The target is 7-carboxy-7-deazaguanine synthase from Spirochaetota.

Target sequence: MKLKINEIFYSLQGEGSASGYPFIFIRFSNCNLRCLYCDTKFSFNEGEELPVKEVTERISYLPSVDHILITGGEPLLQKEGLLELLKELFVMKKKIFIETNGSVDISFLPREIVKIIDVKTPSSGYPSSFHIENLKYLTEKDDMKFVISDKEDFDFSVRFIEEHRLINKINLIFSPVYKVLEKEKLAQWILESGLPVRFSIQLHKLLKMK

Starting minibinder: QEEEEQQEEDRELIAELEEDLKILNKAYESTKAYYKKPGNSSGPNSSAVRYEKEIQYIESLIAELKARQ

The two are predicted to dock like this:
């Protein structure tokens, strides 16, 4: 099987519950969405067609760390190649994390995979894209991320959490849109809300890292 | 050969931009539909305006590239 891969690199995880740990990143090309605040637009079309064996070979030339983040674009668009890659990474004893935009069915993913799933907000242009059936495949080991640009996004995110009773079911993460929402303002809104959501910033942008 | 390579690159870029445009138009219509639903009207829809501007920009790039053929 082949995969269209934008980049493979070693860096610190900058976001979410695993922030600050060293990871190997595998960025898949292509995405089914065109979110207005996308940080990775370069991955929509750019990439190299690689056999799964070459992907794992390139990983072997990087530092031997346990954690792999599969991200993209939207990695679930390349389902067959992704499943073959996951099998190889399990043989390599890797702890696997997958970022997904929430619009694609995740039911085929092994339960061992840590899922980092987005719920797109009104400002993203996709407030209705989340595939609701995905909720039944998410557990407390997984992250649900809301990227917030304004108060409408914040209120939308709170309503989504309450409507689906997500408190204590999954790690809930609010992150500000970089250079659009003041980090202090989002922190203030979280504190005023009383909700047990995690405030997260993009550590890699502060460190000027990939 | 150099001109032939440039024209092929332009054709590939046009194809990519046309695919992006299809996805953007779908996002534009979806955004408008969201704000028409009861309970979702929160004032002027800046996302729809932003999509419209991006669509117009991409359309102008495609037109410019096609004129170079």
């Amino acid at each position: 099987m082949k995969l269209k891969i934008n980049e493979i690199f070693y860096s610190l995880q900058g976001e979410g519950s695993a922030s600050g740990y060293p990871f190997i990143f595998i960025r898949f090309s292509n995405c089914n969405l065109r979110c207005l605040y996308c940080d990775t637009k370069f991955s929509f079309n750019e990439g190299e067609e690689l056999p799964v064996k070459e992907v794992t070979e390139r990983i072997s030339y990087l530092p031997s760390v346990d954690h792999i983040l599969i991200t993209g674009g939207e990695p679930l668009l390349q389902k067959e190649g992704l499943l073959e890659l996951l099998k190889e990474l399990f043989v390599m004893k890797k702890k696997i994390f997958i970022e997904t935009n929430g619009s694609v069915d995740i039911s085929f993913l092994p339960r061992e995979i840590v899922k980092i799933i987005d719920v797109k907000t009104p400002s993203s242009g996709y407030p209705s894209s989340f595939h609701i059936e995905n909720l039944k495949y998410l557990t407390e080991k997984d992250d649900m991320k809301f990227v917030i640009s304004d108060k409408e996004d914040f209120d939308f995110s709170v309503r989504f959490i309450e409507e689906h009773r997500l408190i204590n079911k999954i790690n809930l993460i609010f992150s500000p849109v970089y250079k659009v929402l003041e980090k202090e303002k989002l922190a203030q809104w979280i504190l005023e809300s009383g909700l047990p959501v995690r405030f997260s910033i993009q550590l890699h942008k502060l460190l000027k890292m990939k | 050969q150099e001109e032939e390579e440039q024209q092929e690159e332009d054709r590939e870029l046009i194809a990519e931009l046309e695919e992006d445009l299809k996805i953007l138009n779908k996002a534009y219509e979806s955004t408008k539909a969201y704000y028409k639903k009861p309970g979702n009207s929160s004032g002027p829809n800046s996302s729809a305006v932003r999509y419209e501007k991006e669509i117009q920009y991409i359309e102008s790039l495609i037109a410019e590239l096609k004129a170079r053929q």

Every structure and every effect on binding described here is computed, not measured.

Step 1 changes the binder's Asp20 to Phe, Tyr34 to Val and Ser42 to Thr. Asp20 forms a salt bridge with target Arg34, Tyr34 rests on target Pro122 and Pro127, and Ser42 has no steady contact. Predicted affinity falls sharply relative to the starting design, which remains the incumbent. The variant has no reliable bound arrangement. Losing both a charge pair and an aromatic ring is a plausible cause, though the effects cannot be separated.

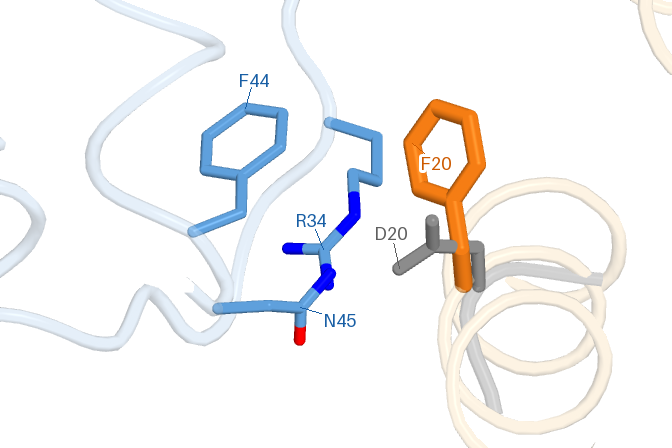
Asp20 to Phe, overlaid on the earlier pose near target Arg34, Phe44 and Asn45, with the old side chain gray, the new one orange and target residues blue. The close-ups each come from a single predicted structure, whose polar contacts are dashed; some don't hold up in repeat predictions, and the text doesn't count them.

Step 2 changes the binder's Leu24 to Val and Tyr34 to Trp. Leu24 lies against target Arg34, and Tyr34 against Pro122 and Pro127. By the model's reckoning, the variant binds about as well as the incumbent, which stays. Val24 still meets Arg34, Trp34 keeps the prolines and reaches target Phe156, and binder Ser47 adds a hydrogen bond to the target's Ser123 backbone. Preserving each side chain's character probably preserves the fit.

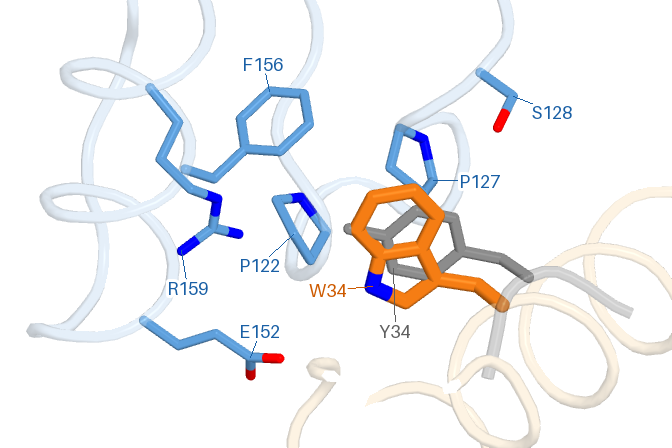
Tyr34 to Trp, with target Pro122, Pro127 and Phe156.

Step 3 changes Ile23 to Leu in the binder's first helix, where Ile23 touches target Leu33 and Arg34. The Leu form is predicted to perform worse than the incumbent and is dropped. It cannot be placed on the target with confidence. Leucine branches farther from the backbone than isoleucine, which may matter in this version of the interface.

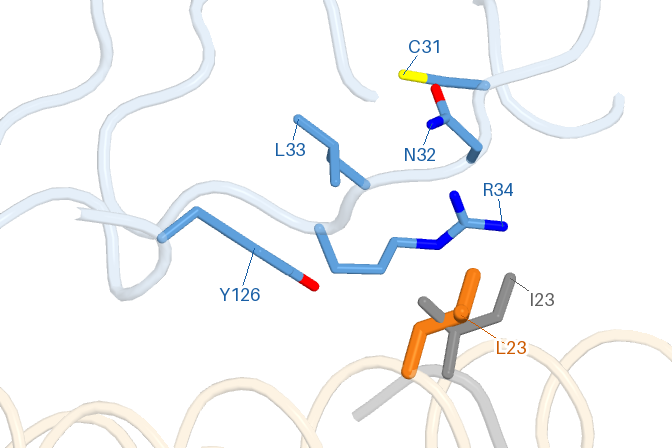
Ile23 to Leu, with target Asn32, Leu33, Arg34 and Tyr126.

Step 4 changes the binder's Asp20 to Gln, Leu24 to Tyr and Ala27 to Tyr. Asp20 and Leu24 both engage target Arg34, while Ala27 sits against target Tyr126. The computed outcome is strongly negative for binding, and the incumbent stands. No dependable complex emerges. Glutamine cannot form the salt bridge, and the tyrosines may crowd the helix face, but no replacement can be blamed alone.

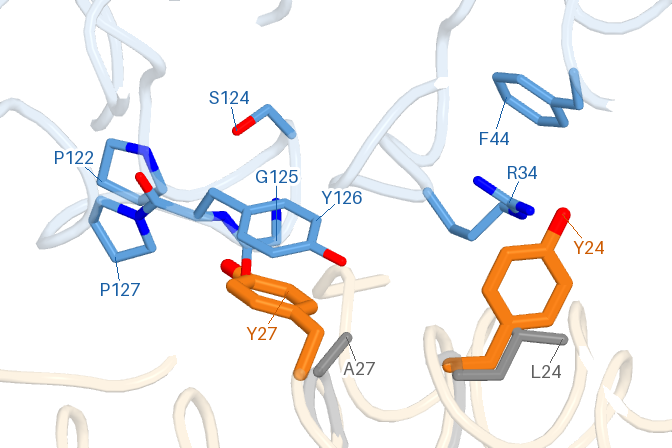
Ala27 to Tyr and Leu24 to Tyr, overlaid on the earlier pose near target Arg34, Gly125 and Tyr126.

Step 5 changes the binder's Glu16 to Asn, Ser30 to Gly and Tyr51 to Phe. Glu16 touches target Asn45, and Ser30 has no steady partner. Tyr51, in the second helix, lies on target Leu36 and Gly125 and hydrogen-bonds to the backbone of Arg34 and Ser124. Predicted affinity increases, and all three replacements enter the incumbent. Asn16 still touches Asn45, Gly30 stays free, and Phe51 keeps the packing without the hydrogen bonds. The hydroxyl therefore seems dispensable, although the contacts do not explain the gain.

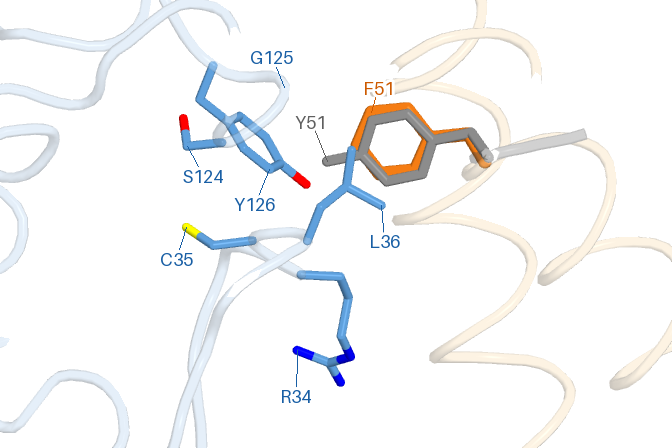
Tyr51 to Phe, with target Arg34, Leu36, Ser124 and Gly125.

Step 6 changes the binder's Tyr35 to Met, Ser47 to Lys and Arg50 to Leu. Tyr35 packs against and hydrogen-bonds to target Glu152, Ser47 hydrogen-bonds to the target's Pro122 backbone, and Arg50 lies on target Leu36. The model makes this a far weaker binder than the incumbent, so it is discarded. Its placement is uncertain. Methionine cannot supply tyrosine's hydrogen bond, lysine may be too long, and leucine lacks arginine's reach; any of these could contribute.

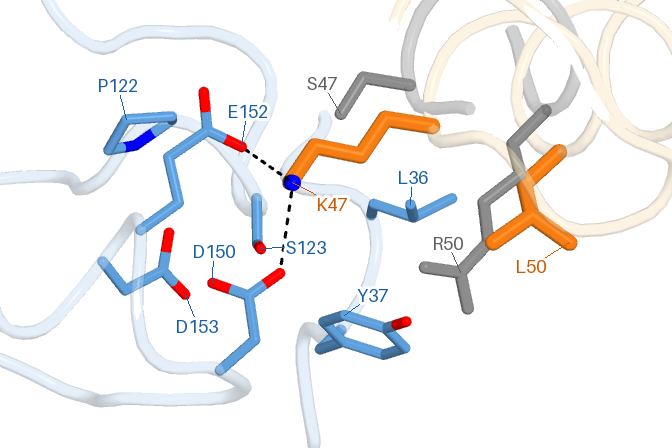
Ser47 to Lys and Arg50 to Leu, with target Leu36, Tyr37 and Pro122.

Step 7 changes the binder's Ala27 to Gly, removing the methyl group that meets target Tyr126. The Gly form is predicted to outperform the incumbent and takes its place. Gly27 only grazes target Gly125 and Tyr126, but other contacts appear. Binder Ile23 reaches target Asn32 and hydrogen-bonds through its own backbone to Tyr126, and binder Arg50 hydrogen-bonds to the target's Leu36 backbone. Glycine usually costs helix stability, yet here the extra room probably lets the helix settle closer to the target loop.

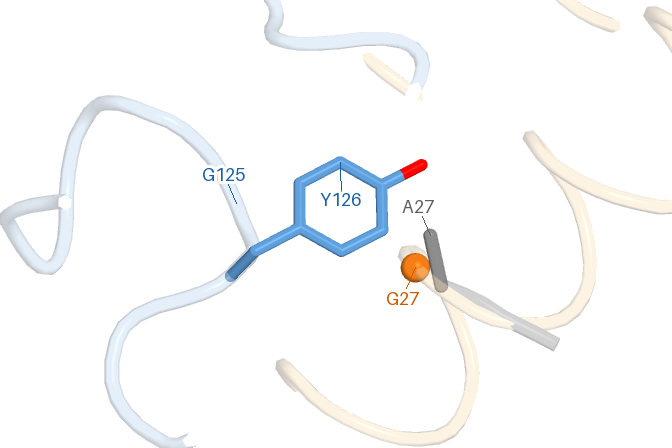
Ala27 to Gly, with target Gly125 and Tyr126.

Step 8 changes Gln1 to Asn at the binder's N-terminus, which has no steady contact with the target. The computed outcome is essentially flat for binding, and Gln1 is retained. Asn1 finds no partner either, as suits a position away from the interface.

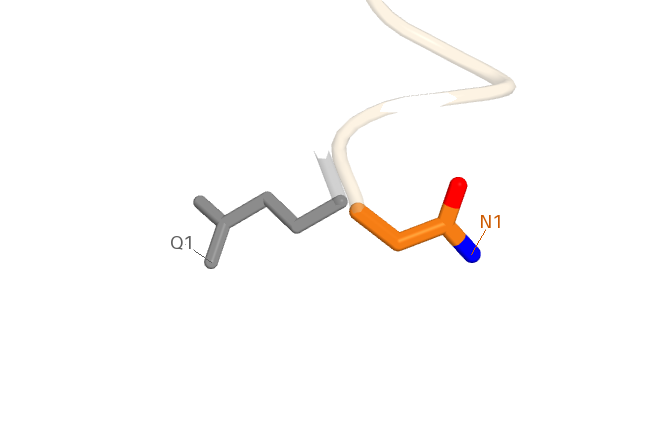
Gln1 to Asn, with no target residue close enough to be drawn.

Step 9 changes the binder's Asp20 to Gln, Gly27 to Glu and Phe51 to Trp. Asp20 now hydrogen-bonds to target Asn45 as well as pairing with Arg34. Gly27 skims target Gly125 and Tyr126, and Phe51 covers those residues and Leu36. Predicted affinity drops steeply, leaving the incumbent in place. The model finds no convincing way to dock the variant. Likely causes are the lost charge and the added bulk on both sides of the Gly125 loop, in unknown proportions.

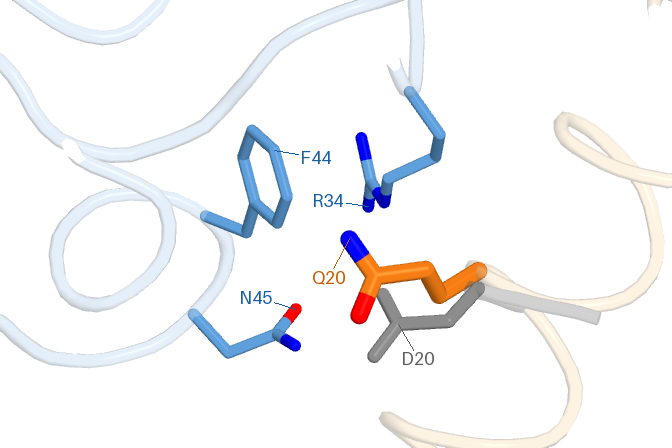
Asp20 to Gln, overlaid on the earlier pose near target Arg34, Phe44 and Asn45.

Step 10 changes the binder's Gly27 to Met, Thr31 to Val and Phe51 to Leu. Gly27 and Phe51 flank target Gly125 and Tyr126, Phe51 also meets Leu36, and Thr31 hydrogen-bonds to the Gly125 backbone. By the model's reckoning, this is a much weaker binder than the incumbent, and it is set aside. Met27 presses on target Arg34, Gly125 and Tyr126, Val31 touches Gly125 without a hydrogen bond, and Leu51 holds only Leu36.

Binder Ser47 gains contact with target Ser123, and Arg50 a hydrogen bond to target Tyr37. However, binder Asn16 leaves target Asn45, and Ile23 leaves target Asn32 and Leu33. Methionine may wedge the first helix away while the other replacements loosen the hold on the loop.

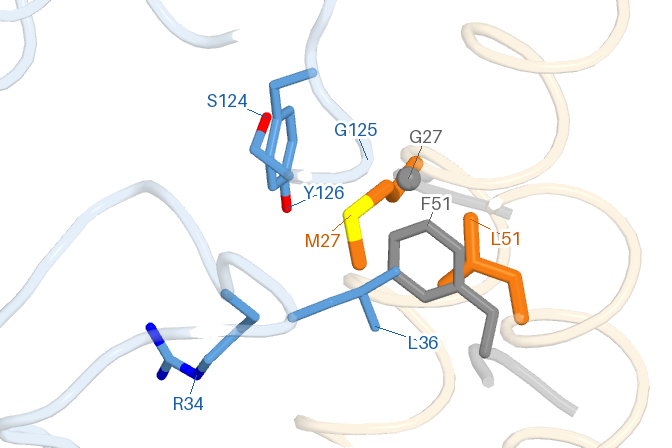
Gly27 to Met and Phe51 to Leu, with target Arg34, Leu36, Gly125 and Tyr126.

Step 11 changes the binder's Asp20 to Glu, lengthening the acid that engages target Arg34 and Asn45. The Glu form is predicted to perform worse than the incumbent, so Asp20 stays. Glu20 keeps the salt bridge and packs against Arg34 but loses the hydrogen bond to Asn45, while binder Arg50 gains one to target Tyr37. Charge alone appears insufficient: the shorter aspartate probably suits both partners at once.

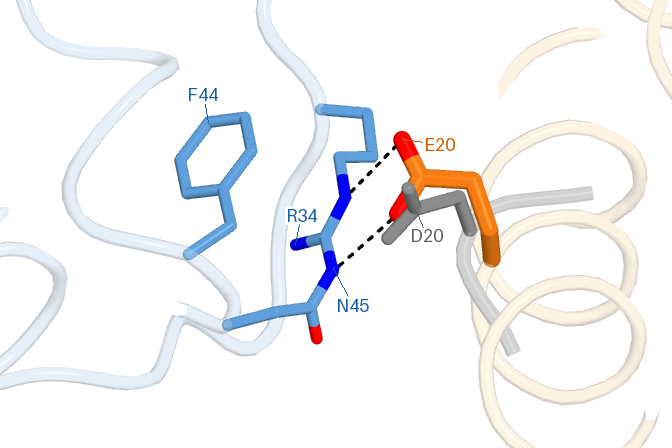
Asp20 to Glu, with target Arg34, Phe44 and Asn45.

Step 12 changes the binder's Lys26 to Gln and Ser47 to Ala. Lys26 has no steady contact, and Ser47 hydrogen-bonds to the target's Pro122 backbone. The computed outcome is positive for binding, and both replacements are carried forward. Gln26 remains free, and Ala47 lightly brushes target Leu36 and Pro122. The contacts offer no clear explanation. Alanine's preference for helices or the removal of lysine's charge might help.

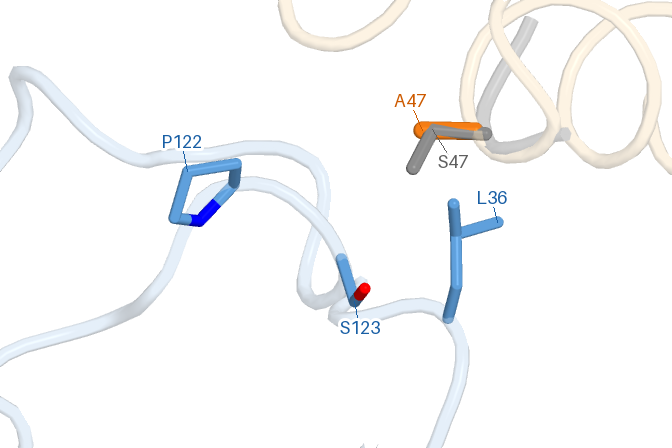
Ser47 to Ala, with target Leu36, Pro122 and Ser123.

Step 13 changes the binder's Gly27 to Val and Arg50 to Ile. Gly27 sits beside target Gly125 and Tyr126, while Arg50 lies along target Leu36 and Tyr37 and hydrogen-bonds to the Leu36 backbone. Predicted affinity decreases greatly, and the incumbent is kept. No trustworthy pose results. Valine may crowd the loop, and isoleucine's side chain cannot donate a hydrogen bond, so either could be responsible.

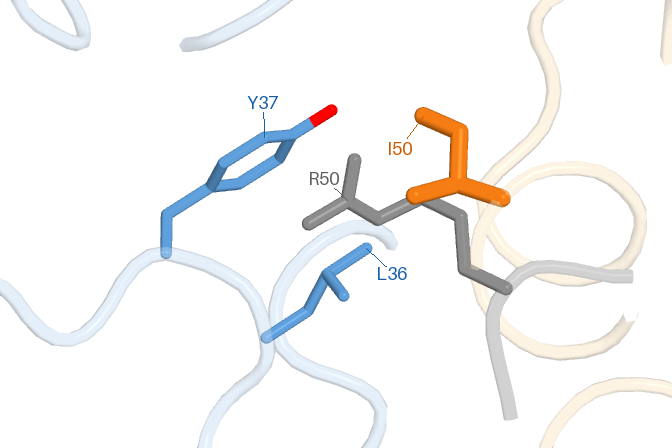
Arg50 to Ile, with target Leu36 and Tyr37.

Step 14 changes the binder's Glu19 to Lys, at a position only just touching target Arg34. The model rates the variant about as good a binder as the incumbent, and Glu19 is kept. Lys19 hydrogen-bonds to target Asn30 but brings a positive charge close to Arg34. The bond and the repulsion may roughly cancel.

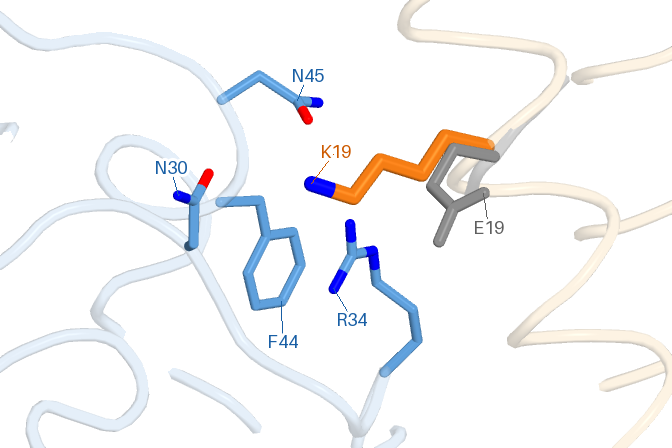
Glu19 to Lys, with target Asn30 and Arg34.

Step 15 changes the binder's Ile23 to Leu, Asn40 to Arg and Glu54 to Ile. Ile23 contacts target Asn32, Leu33 and Arg34, and its backbone hydrogen-bonds to Tyr126. Asn40 grazes target Arg159, and Glu54 has no steady partner. This form is predicted to perform on a par with the incumbent and is not adopted. Leu23 loses Leu33 but keeps the rest, Arg40 makes no lasting contact, and Ile54 just reaches target Leu36. Leucine's cost in step 3 thus seems to depend on context; the intervening or accompanying replacements may compensate here.

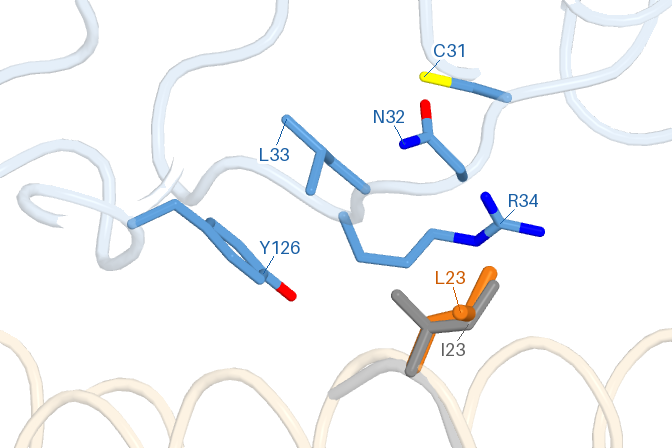
Ile23 to Leu, with target Asn32, Leu33, Arg34 and Tyr126.

The best design overall is the incumbent from step 12, carrying Asn16, Gln26, Gly27, Gly30, Ala47 and Phe51. It is predicted to bind far better than the starting design, with a confidently modelled interface.

Final minibinder: QEEEEQQEEDRELIANLEEDLKILNQGYEGTKAYYKKPGNSSGPNSAAVRFEKEIQYIESLIAELKARQ

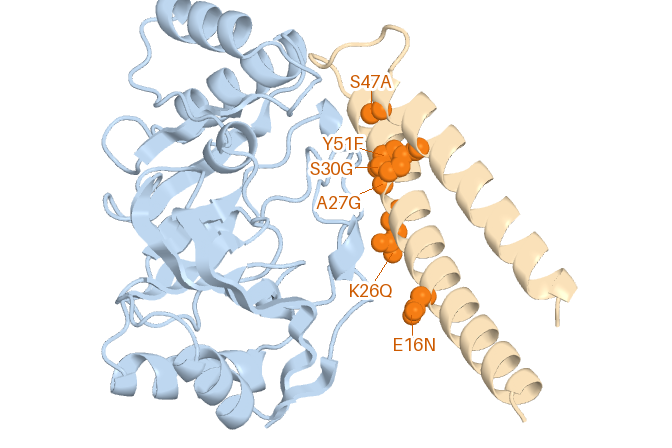
The final complex, with the target pale blue, the binder pale orange and side chains that differ from the start shown as orange spheres.

Against this target, the predictions favor a short acid at binder position 20, where aspartate serves both target Arg34 and Asn45. Nonpolar side chains at binder positions 23 and 24 pack against Arg34, with isoleucine the safer choice at 23. Binder position 27 does best as glycine, leaving room for target Gly125 and Tyr126.

Around that target loop, the favored binder has a hydroxyl at Thr31 for the Gly125 backbone, an aromatic ring at position 34 for Pro122 and Pro127, and Phe51 across Leu36, Gly125 and Tyr126. Binder Tyr35 hydrogen-bonds to target Glu152, Arg50 offers length and a hydrogen-bond donor to the target's Leu36 and Tyr37 segment, and position 47 stays small. These preferences are less certain because the positions change only in combination.

The predictions argue against lengthening or neutralizing the binder's Asp20 and against adding bulk at position 27. More tentatively, they disfavor replacing Arg50 with a branched nonpolar residue or making Phe51 smaller or larger.